Mutations in an antibody Fv directed at a bacterial nucleoside phosphorylase

The target is pyrimidine/purine nucleoside phosphorylase from Vibrio cholerae serotype O1.

Target sequence: MIKENVYFDGNVKSLGFSQQDGESTVGVMAPGQYTFGTGAPERMTVVKGALTIKRVTDADWVTFTAGEAFEVAGNSSFDLQVEVATAYLCEFLPA

Starting Fv, numbered sequentially along each chain: VH: QVQLVQSGAEVKKPGASVKVSCKASGYTFTRYTIHWVRQAPGQGLEWMGYIDLRKLYTKYNEKFKGKATMTSDTSASTAYMELSSLRSDDTAVYYCARNPIYSYGLDYWGQGTTVTVSS VL: DIVMTQSPSTLSASVGDRVTITCKASQSVDDYLAWYQQKPGKAPKLLISDATTLESGVPSRFSGSGSGTEFTLTISSLQPDDFATYFCQQHAPNTVTFGQGTKLEIK

Predicted complex (target, then binder):
Amino acid sequence: MIKENVYFDGNVKSLGFSQQDGESTVGVMAPGQYTFGTGAPERMTVVKGALTIKRVTDADWVTFTAGEAFEVAGNSSFDLQVEVATAYLCEFLPA
Amino acid sequence: QVQLVQSGAEVKKPGASVKVSCKASGYTFTRYTIHWVRQAPGQGLEWMGYIDLRKLYTKYNEKFKGKATMTSDTSASTAYMELSSLRSDDTAVYYCARNPIYSYGLDYWGQGTTVTVSS
Amino acid sequence: DIVMTQSPSTLSASVGDRVTITCKASQSVDDYLAWYQQKPGKAPKLLISDATTLESGVPSRFSGSGSGTEFTLTISSLQPDDFATYFCQQHAPNTVTFGQGTKLEIK
Repeated sequence: MIKENVYFDGNVKSLGFSQQDGESTVGVMAPGQYTFGTGAPERMTVVKGALTIKRVTDADWVTFTAGEAFEVAGNSSFDLQVEVATAYLCEFLPA
Repeated sequence: QVQLVQSGAEVKKPGASVKVSCKASGYTFTRYTIHWVRQAPGQGLEWMGYIDLRKLYTKYNEKFKGKATMTSDTSASTAYMELSSLRSDDTAVYYCARNPIYSYGLDYWGQGTTVTVSS
Repeated sequence: DIVMTQSPSTLSASVGDRVTITCKASQSVDDYLAWYQQKPGKAPKLLISDATTLESGVPSRFSGSGSGTEFTLTISSLQPDDFATYFCQQHAPNTVTFGQGTKLEIK
């Protein structure tokens, strides 16, 4: 089954789905600046575009482009700067 | 087995506050959304909002903005809903219910918490 | 706001009957619709998600149909355990609303 998830007044939208090994979303972020919390650990993969992020433990901002991925710990957060509309995959990882 | 166990019944006076808890077990708490739904005596179900525990994001029904506050303690696998400035028409049973990211149904519900507001 | 209207409000039927409950939405909700059974003093129980998907452990006599603005819950052969109030519920991307309920009374 597929569910639409909506954040930041529609500026971030994702489609949630389940597979044998866990749950994931595929989404798009409009240009903007965002902060997401992380209840569970997650892996983010950029599909098209770029995400410039800073996790709680990062010293500096890091940019990821298509095909690149990063992880964020559970019970944490990360800030994002999105300059162009960017498509991504989010995989929720075991704690 | 999946369970949502809610705190016990409350009797409050107008103007007071109440905080209802919803403790989850039998599944990974931080992978789901928790909805809050109320049911006044003899009435239907009224959606109040949700907390998305994956992204720590809350969405309120506009009717309850400023009145309800939804929070969580992920280390205790517990969601909370606090109502302020209680009125007699807040007398209801309050339910928490679980929702996955891949389906629109609320698949497991707590047993309900009765809140009675009377002078 | 999306208004969900159920009909009938009360339905009386005998064991073995086929019964149908209708839910109409004030605007399209695609297939983002669920059906719940609620017995007195109990929490609602999910029967059907996404308009037609039968939840695990729910008897096969229950079925859901429809899309867009009109939906039905059908019980093909009514059993004594089916005495309850039934609610439809829409979950558009940002909001949830419930129908007012249908009380099913068994003769």

All structures and binding changes described here are computed predictions, not measurements.

Mutant 1. The heavy-chain L53K and I101S mutations are predicted to hurt binding severely. In the starting sequence, L53 only grazes target G39, while I101 rests against target G16, E23 and F92. The mutant has no reliable docked structure. Making two hydrophobic side chains polar may be the cause, but their effects cannot be separated.

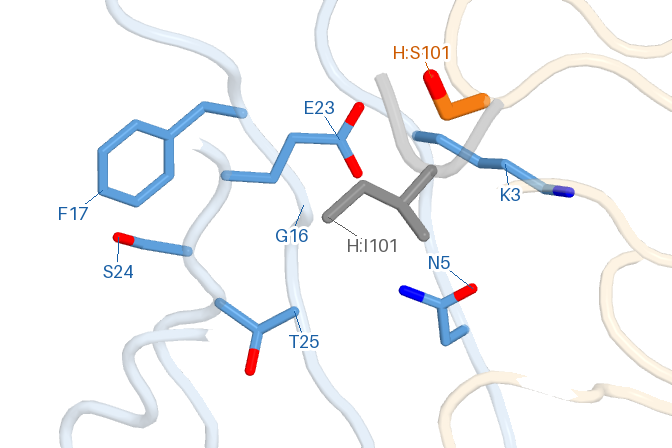
Heavy-chain I101S near target G16, F17 and E23, with the old side chain gray, the new one orange and target residues blue. Each close-up shows one of several predicted models, with close polar atoms joined by dashes; the text follows the consensus of the predictions, so the two can differ.

Mutant 2. If heavy-chain K55Q and P100G are introduced, the predicted verdict is severe impairment. K55 lies against target Y7, F36 and F92 and forms a salt bridge with E42, whereas P100 merely brushes target K3. The mutant cannot be placed with confidence. Glutamine lacks the charge to pair with E42, and glycine may loosen CDR-H3.

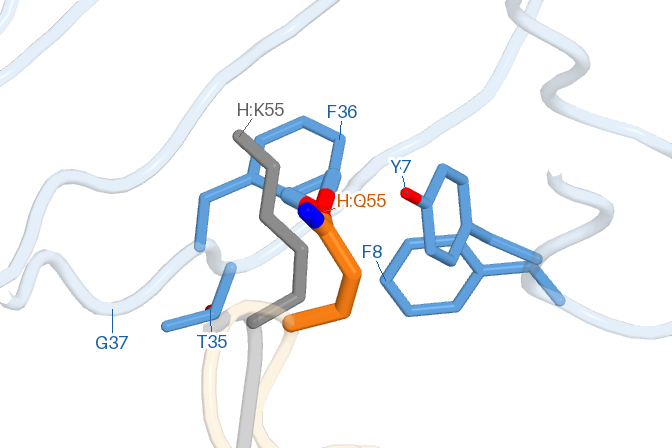
Heavy-chain K55Q near target Y7, F36 and G37, with the parent laid onto the new pose.

Mutant 3. Heavy-chain Y57I and S103W render the binder far less potent in the model. Y57 contacts target Y7 and hydrogen-bonds to the F8 backbone, and S103 lightly meets target M1 and K3. No dependable pose emerges. Loss of the tyrosine ring or crowding by tryptophan could be responsible.

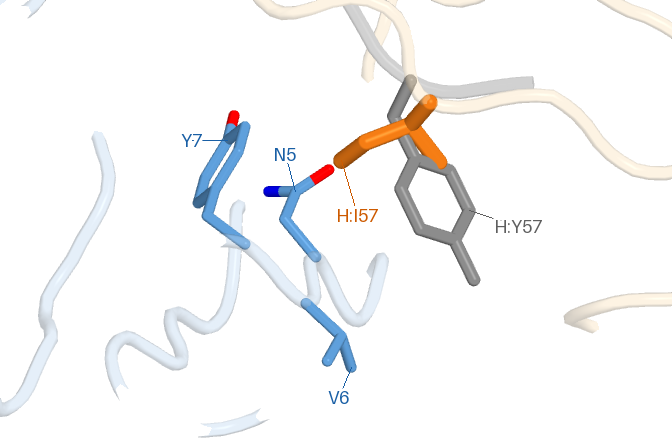
Heavy-chain Y57I near target N5, V6 and Y7, with the parent laid onto the new pose.

Mutant 4. Heavy-chain K55H and L56M are expected to make the binder less sticky toward the target. H55 stays among the target's aromatic residues but loses the E42 salt bridge and a backbone hydrogen bond to G37. M56 gives up leucine's contacts with target G37, T38 and G39. Histidine, shorter than lysine and mostly uncharged, is probably a poor partner for E42.

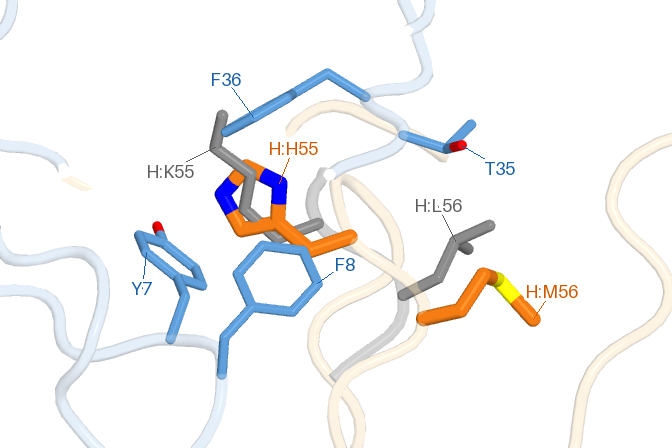
Heavy-chain K55H and L56M near target Y7, F8 and F36, with the parent laid onto the new pose.

Mutant 5. Predicted affinity following heavy-chain R31S, L56M and N99D with light-chain P93D decreases relative to the parent sequence. S31 trades a salt bridge with target E23 for a hydrogen bond to the A40 backbone, and D93 loses proline's contacts with target E4 and V6. D99 gains a salt bridge with target K3, while M56 moves toward target T35 and F36. The whole pose shifts, obscuring individual effects.

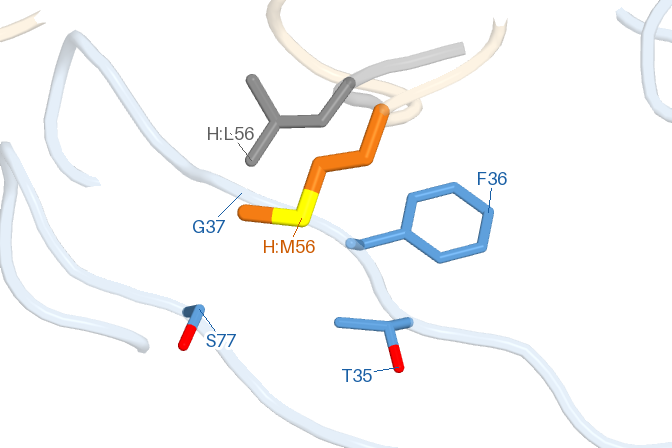
Heavy-chain L56M near target T35, F36 and G37, with the parent laid onto the new pose.

Mutant 6. The heavy-chain T30Y and R31I mutations hurt modelled binding. Y30 keeps threonine's contacts with target G39 and A40 and adds a hydrogen bond to the A40 backbone. I31 meets target F92 but forfeits the E23 salt bridge, and hydrogen bonds from CDR-H2 rearrange. The added nonpolar contact apparently fails to repay these losses.

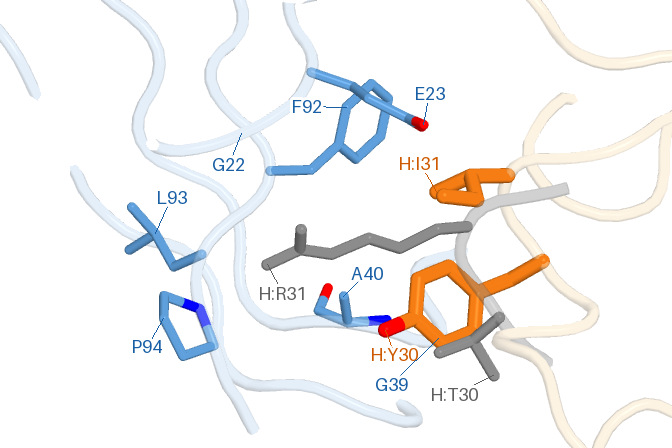
Heavy-chain T30Y and R31I beside target E23, G39, A40 and F92.

Mutant 7. With light-chain P93D and N94G, the computed verdict is improvement. Proline's packing against target E4 and V6 gives way to an aspartate close to the like-charged E4, and G94 retains little of asparagine's contact with V6. These local changes do not explain the gain. The altered loop may let the heavy chain settle better, since its Y50, K59 and P100 gain polar contacts with target V6, D9 and K3, respectively. This mutant becomes the parent sequence.

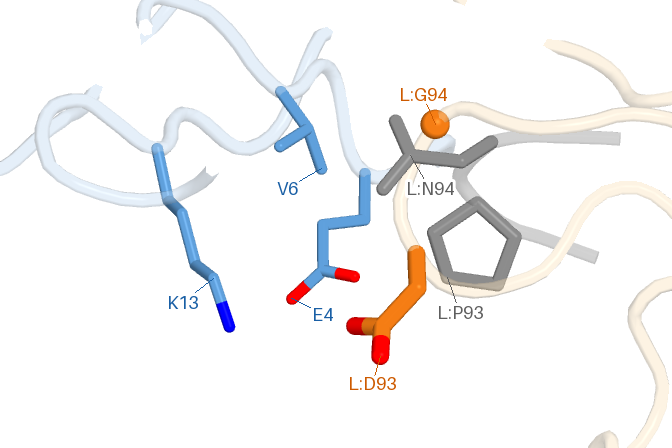
Light-chain P93D and N94G beside target E4, V6 and K13.

Mutant 8. Heavy-chain L56M and light-chain D93G leave predicted potency about the same. M56 keeps target G37 but releases T38 and G39, while G93 removes the charge beside target E4. The new bonds to target V6 and D9 disappear. Relief of repulsion may offset these losses, and the parent sequence is retained.

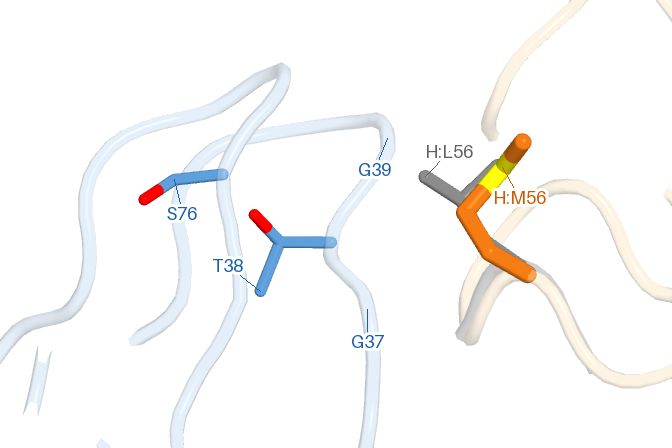
Heavy-chain L56M beside target G37, T38 and G39.

Mutant 9. Light-chain T53W and H91V render the binder stickier in the model. The old residues scarcely reach target M1 and K3, and neither replacement makes a stable target contact. Heavy-chain I101 gains contact with target N5, but polar contacts with target K3, V6 and D9 are lost. The contacts offer no clear explanation, so the benefit may be indirect. Both mutations are carried forward.

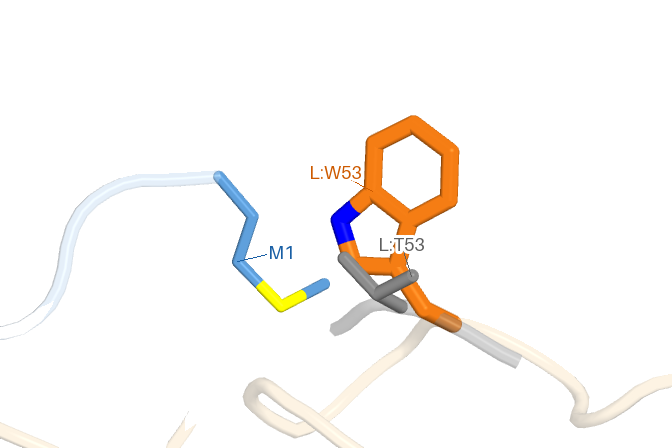
Light-chain T53W shown with target M1.

Mutant 10. Following heavy-chain N99D, P100M and I101L with light-chain E55Q, predicted affinity increases over the parent sequence. D99 turns a marginal contact with target K3 into a salt bridge, and M100 preserves the backbone hydrogen bond to that lysine. L101 loses isoleucine's hold on target N5, E23 and T25, although heavy-chain R54 now bonds to N5. Light-chain position 55 remains out of steady contact. Charge pairing with K3 is a plausible contributor, though it is not isolated. All four mutations enter the parent sequence.

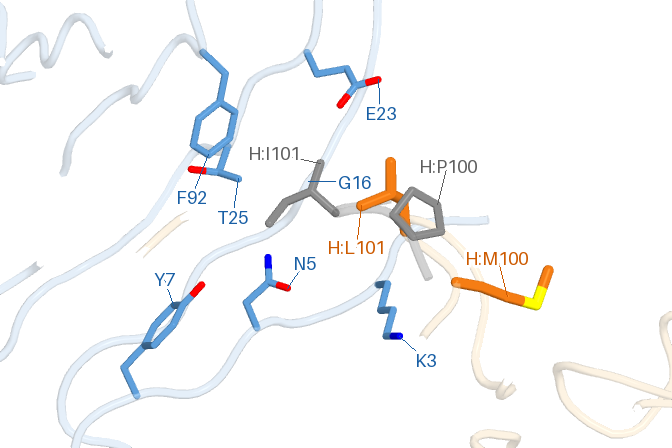
Heavy-chain P100M and I101L beside target K3, N5, E23 and T25.

Mutant 11. Heavy-chain Y104W with light-chain D93V is predicted to hurt binding. W104 still lies against target K3 but lacks tyrosine's hydrogen bond to the E4 backbone. D93, though near target E4, forms a salt bridge with target K13 in this parent sequence, and valine replaces that with nonpolar contact to V6. Either lost polar interaction could matter.

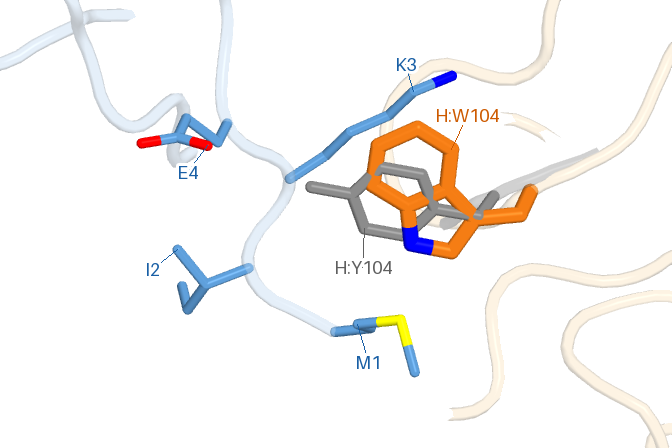
Heavy-chain Y104W beside target I2, K3 and E4.

Mutant 12. If heavy-chain R31I, L56S, D99E and S103D are introduced, the expected verdict is severe impairment. I31 loses the salt bridge to target E23, S56 loses target T38, and D103 loses the backbone hydrogen bond to target K3. E99 still pairs with K3. The damage probably accumulates across the heavy-chain loops.

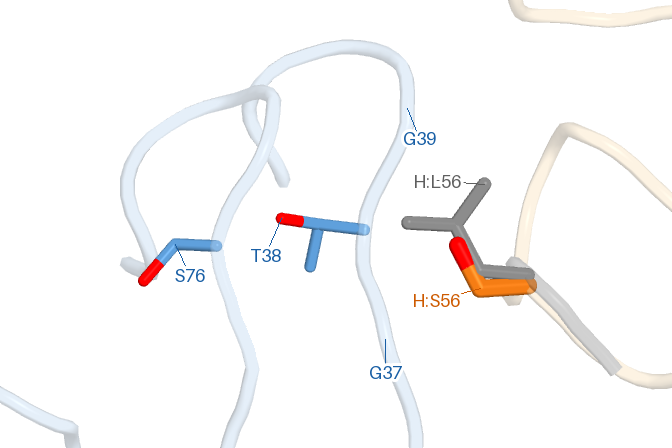
Heavy-chain L56S beside target G37, T38 and G39.

Mutant 13. Heavy-chain M100G and light-chain D93N render the modelled binder neither clearly more nor less potent. G100 bonds to target K3 through its backbone just as methionine does, suggesting that this side chain matters little. N93 sheds both the attraction to target K13 and the repulsion from E4, which may cancel. Neither mutation is kept.

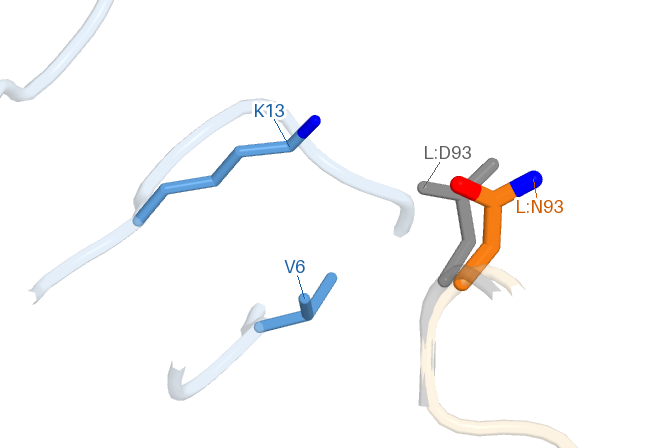
Light-chain D93N beside target V6 and K13.

Mutant 14. Heavy-chain R31W, R54H and K55I with light-chain D93G are predicted to make the binder far less sticky. W31 and I55 lie against target aromatic residues, but the salt bridges to E23 and E42 vanish, as does that from D93 to target K13. H54 hydrogen-bonds to target E42 instead of N5. Nonpolar contact appears a poor substitute for charge pairing here.

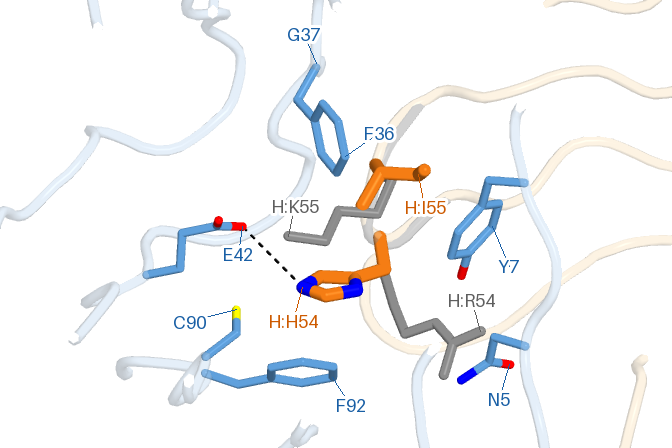
Heavy-chain R54H and K55I beside target N5, Y7, F36, E42 and F92.

Mutant 15. Computed affinity following heavy-chain Y102L and light-chain G94I decreases against the parent sequence. L102 keeps target G16 and F17 but no longer reaches S18, and I94 loses glycine's faint contact with target V6. Tyrosine's longer, flatter side chain may cover this target strand better.

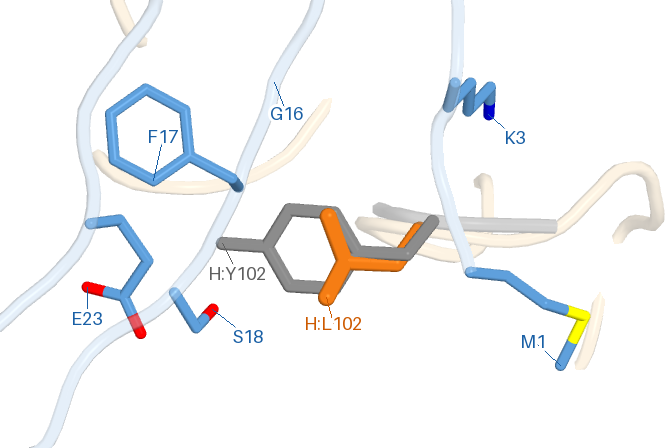
Heavy-chain Y102L beside target G16, F17 and S18.

Mutant 16. Heavy-chain K55H, D99E and M100P with light-chain G94D hurt predicted binding severely. H55 preserves lysine's aromatic and backbone contacts but not the salt bridge with target E42. E99 and P100 maintain the bonds to target K3, and D94 settles against target V6. Meanwhile, heavy-chain R54 loses target N5 and approaches the like-charged K3. Poorer charge matching is a likely cause.

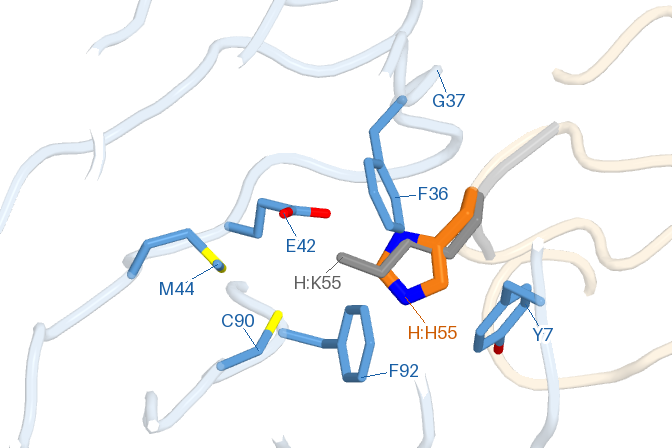
Heavy-chain K55H beside target Y7, F36, E42 and F92.

Mutant 17. With heavy-chain K55Y and light-chain G94I, the modelled verdict is impairment. Y55 keeps lysine's aromatic neighbours, adds target C90 and hydrogen-bonds to T25, while I94 rests against target V6 and D9. However, the salt bridges to target E42 and K13 are gone. Fuller packing again seems unable to replace paired charges.

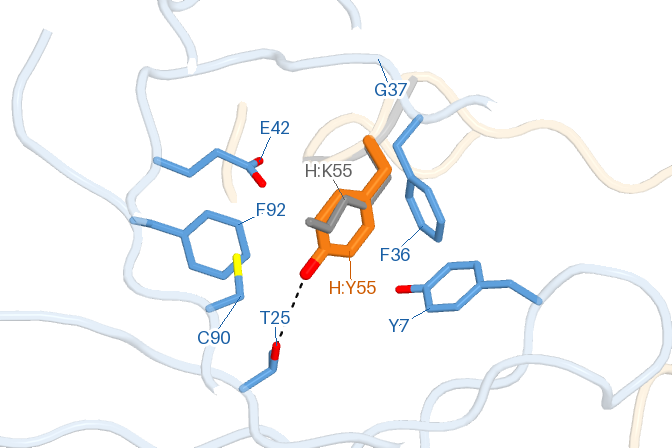
Heavy-chain K55Y beside target Y7, T25, E42 and C90.

Mutant 18. Heavy-chain T30M, R54H and Y104E with light-chain D93K are expected to render the binder far less potent. In the parent sequence, T30 meets target G39, R54 engages target N5, G39 and F92, Y104 holds target K3 and E4, and D93 pairs with target K13. No trustworthy pose results from disturbing these sites together, so no single mutation can be blamed.

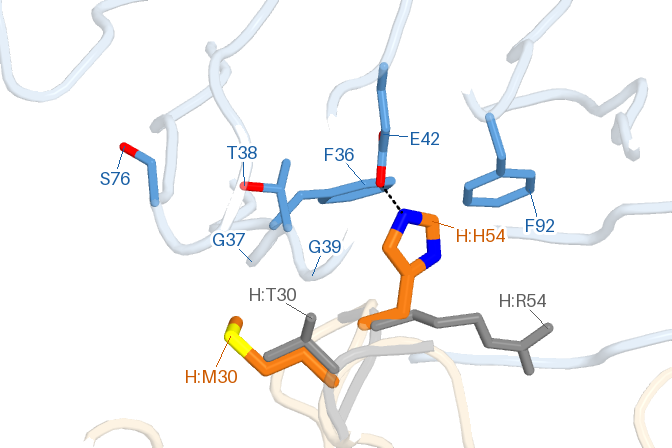
Heavy-chain T30M and R54H near target G39, E42 and F92, with the parent laid onto the new pose.

Mutant 19. Heavy-chain S103E and light-chain G94I leave the binder about as sticky as before in the model. E103 retains serine's backbone hydrogen bond to target K3, and I94 only skims target V6 and D9. Heavy-chain K59 gains a salt bridge with D9 as heavy-chain Y50 loses its bond to V6, perhaps an even exchange. The parent sequence stands.

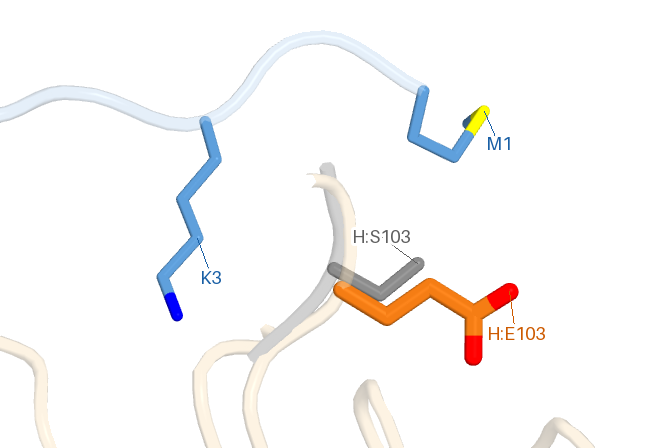
Heavy-chain S103E beside target M1 and K3.

The best design is mutant 10, which carries heavy-chain N99D, P100M and I101L and light-chain T53W, E55Q, H91V, P93D and N94G. It is predicted to bind far better than the starting Fv, and its interface is modelled with confidence.

Final sequence: VH: QVQLVQSGAEVKKPGASVKVSCKASGYTFTRYTIHWVRQAPGQGLEWMGYIDLRKLYTKYNEKFKGKATMTSDTSASTAYMELSSLRSDDTAVYYCARDMLYSYGLDYWGQGTTVTVSS VL: DIVMTQSPSTLSASVGDRVTITCKASQSVDDYLAWYQQKPGKAPKLLISDATWLQSGVPSRFSGSGSGTEFTLTISSLQPDDFATYFCQQVADGTVTFGQGTKLEIK

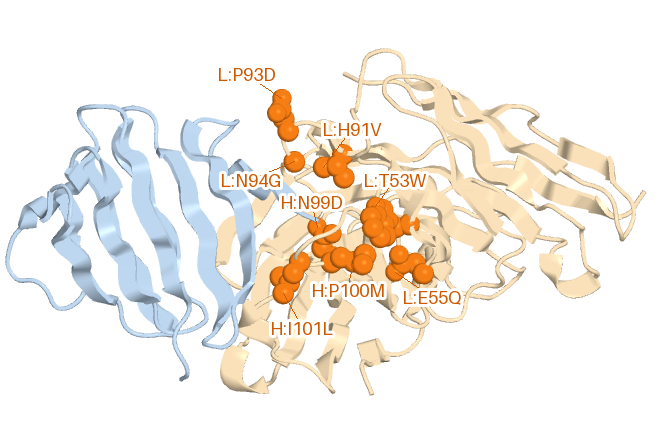
The final complex, with the target pale blue, the binder pale orange and side chains that differ from the start as orange spheres.

The predictions favor a binder whose heavy chain matches the target's charges. Heavy-chain K55 is the clearest example, with a hydrocarbon stem suited to target Y7, F36 and F92 and a charged tip for E42. Heavy-chain R31 similarly pairs with target E23, and heavy-chain D99 with target K3. Around these pairs, the favored heavy-chain residues are R54 for target N5 and G39, Y57 for target Y7 and F8, Y102 for the target strand from G16 to S18, and Y104 for target K3 and E4.

The predictions disfavor removing the positive charge at heavy-chain 31, 54 or 55, replacing those tyrosines, or lengthening heavy-chain D99 to glutamate, although each of these lessons rests on combined mutations. There appears to be more freedom at heavy-chain 100 and 103, provided their backbone bonds to target K3 survive. The light chain makes little direct contact, yet its D93 with G94, and W53 with V91, improve predicted binding, possibly by helping to seat the heavy-chain loops.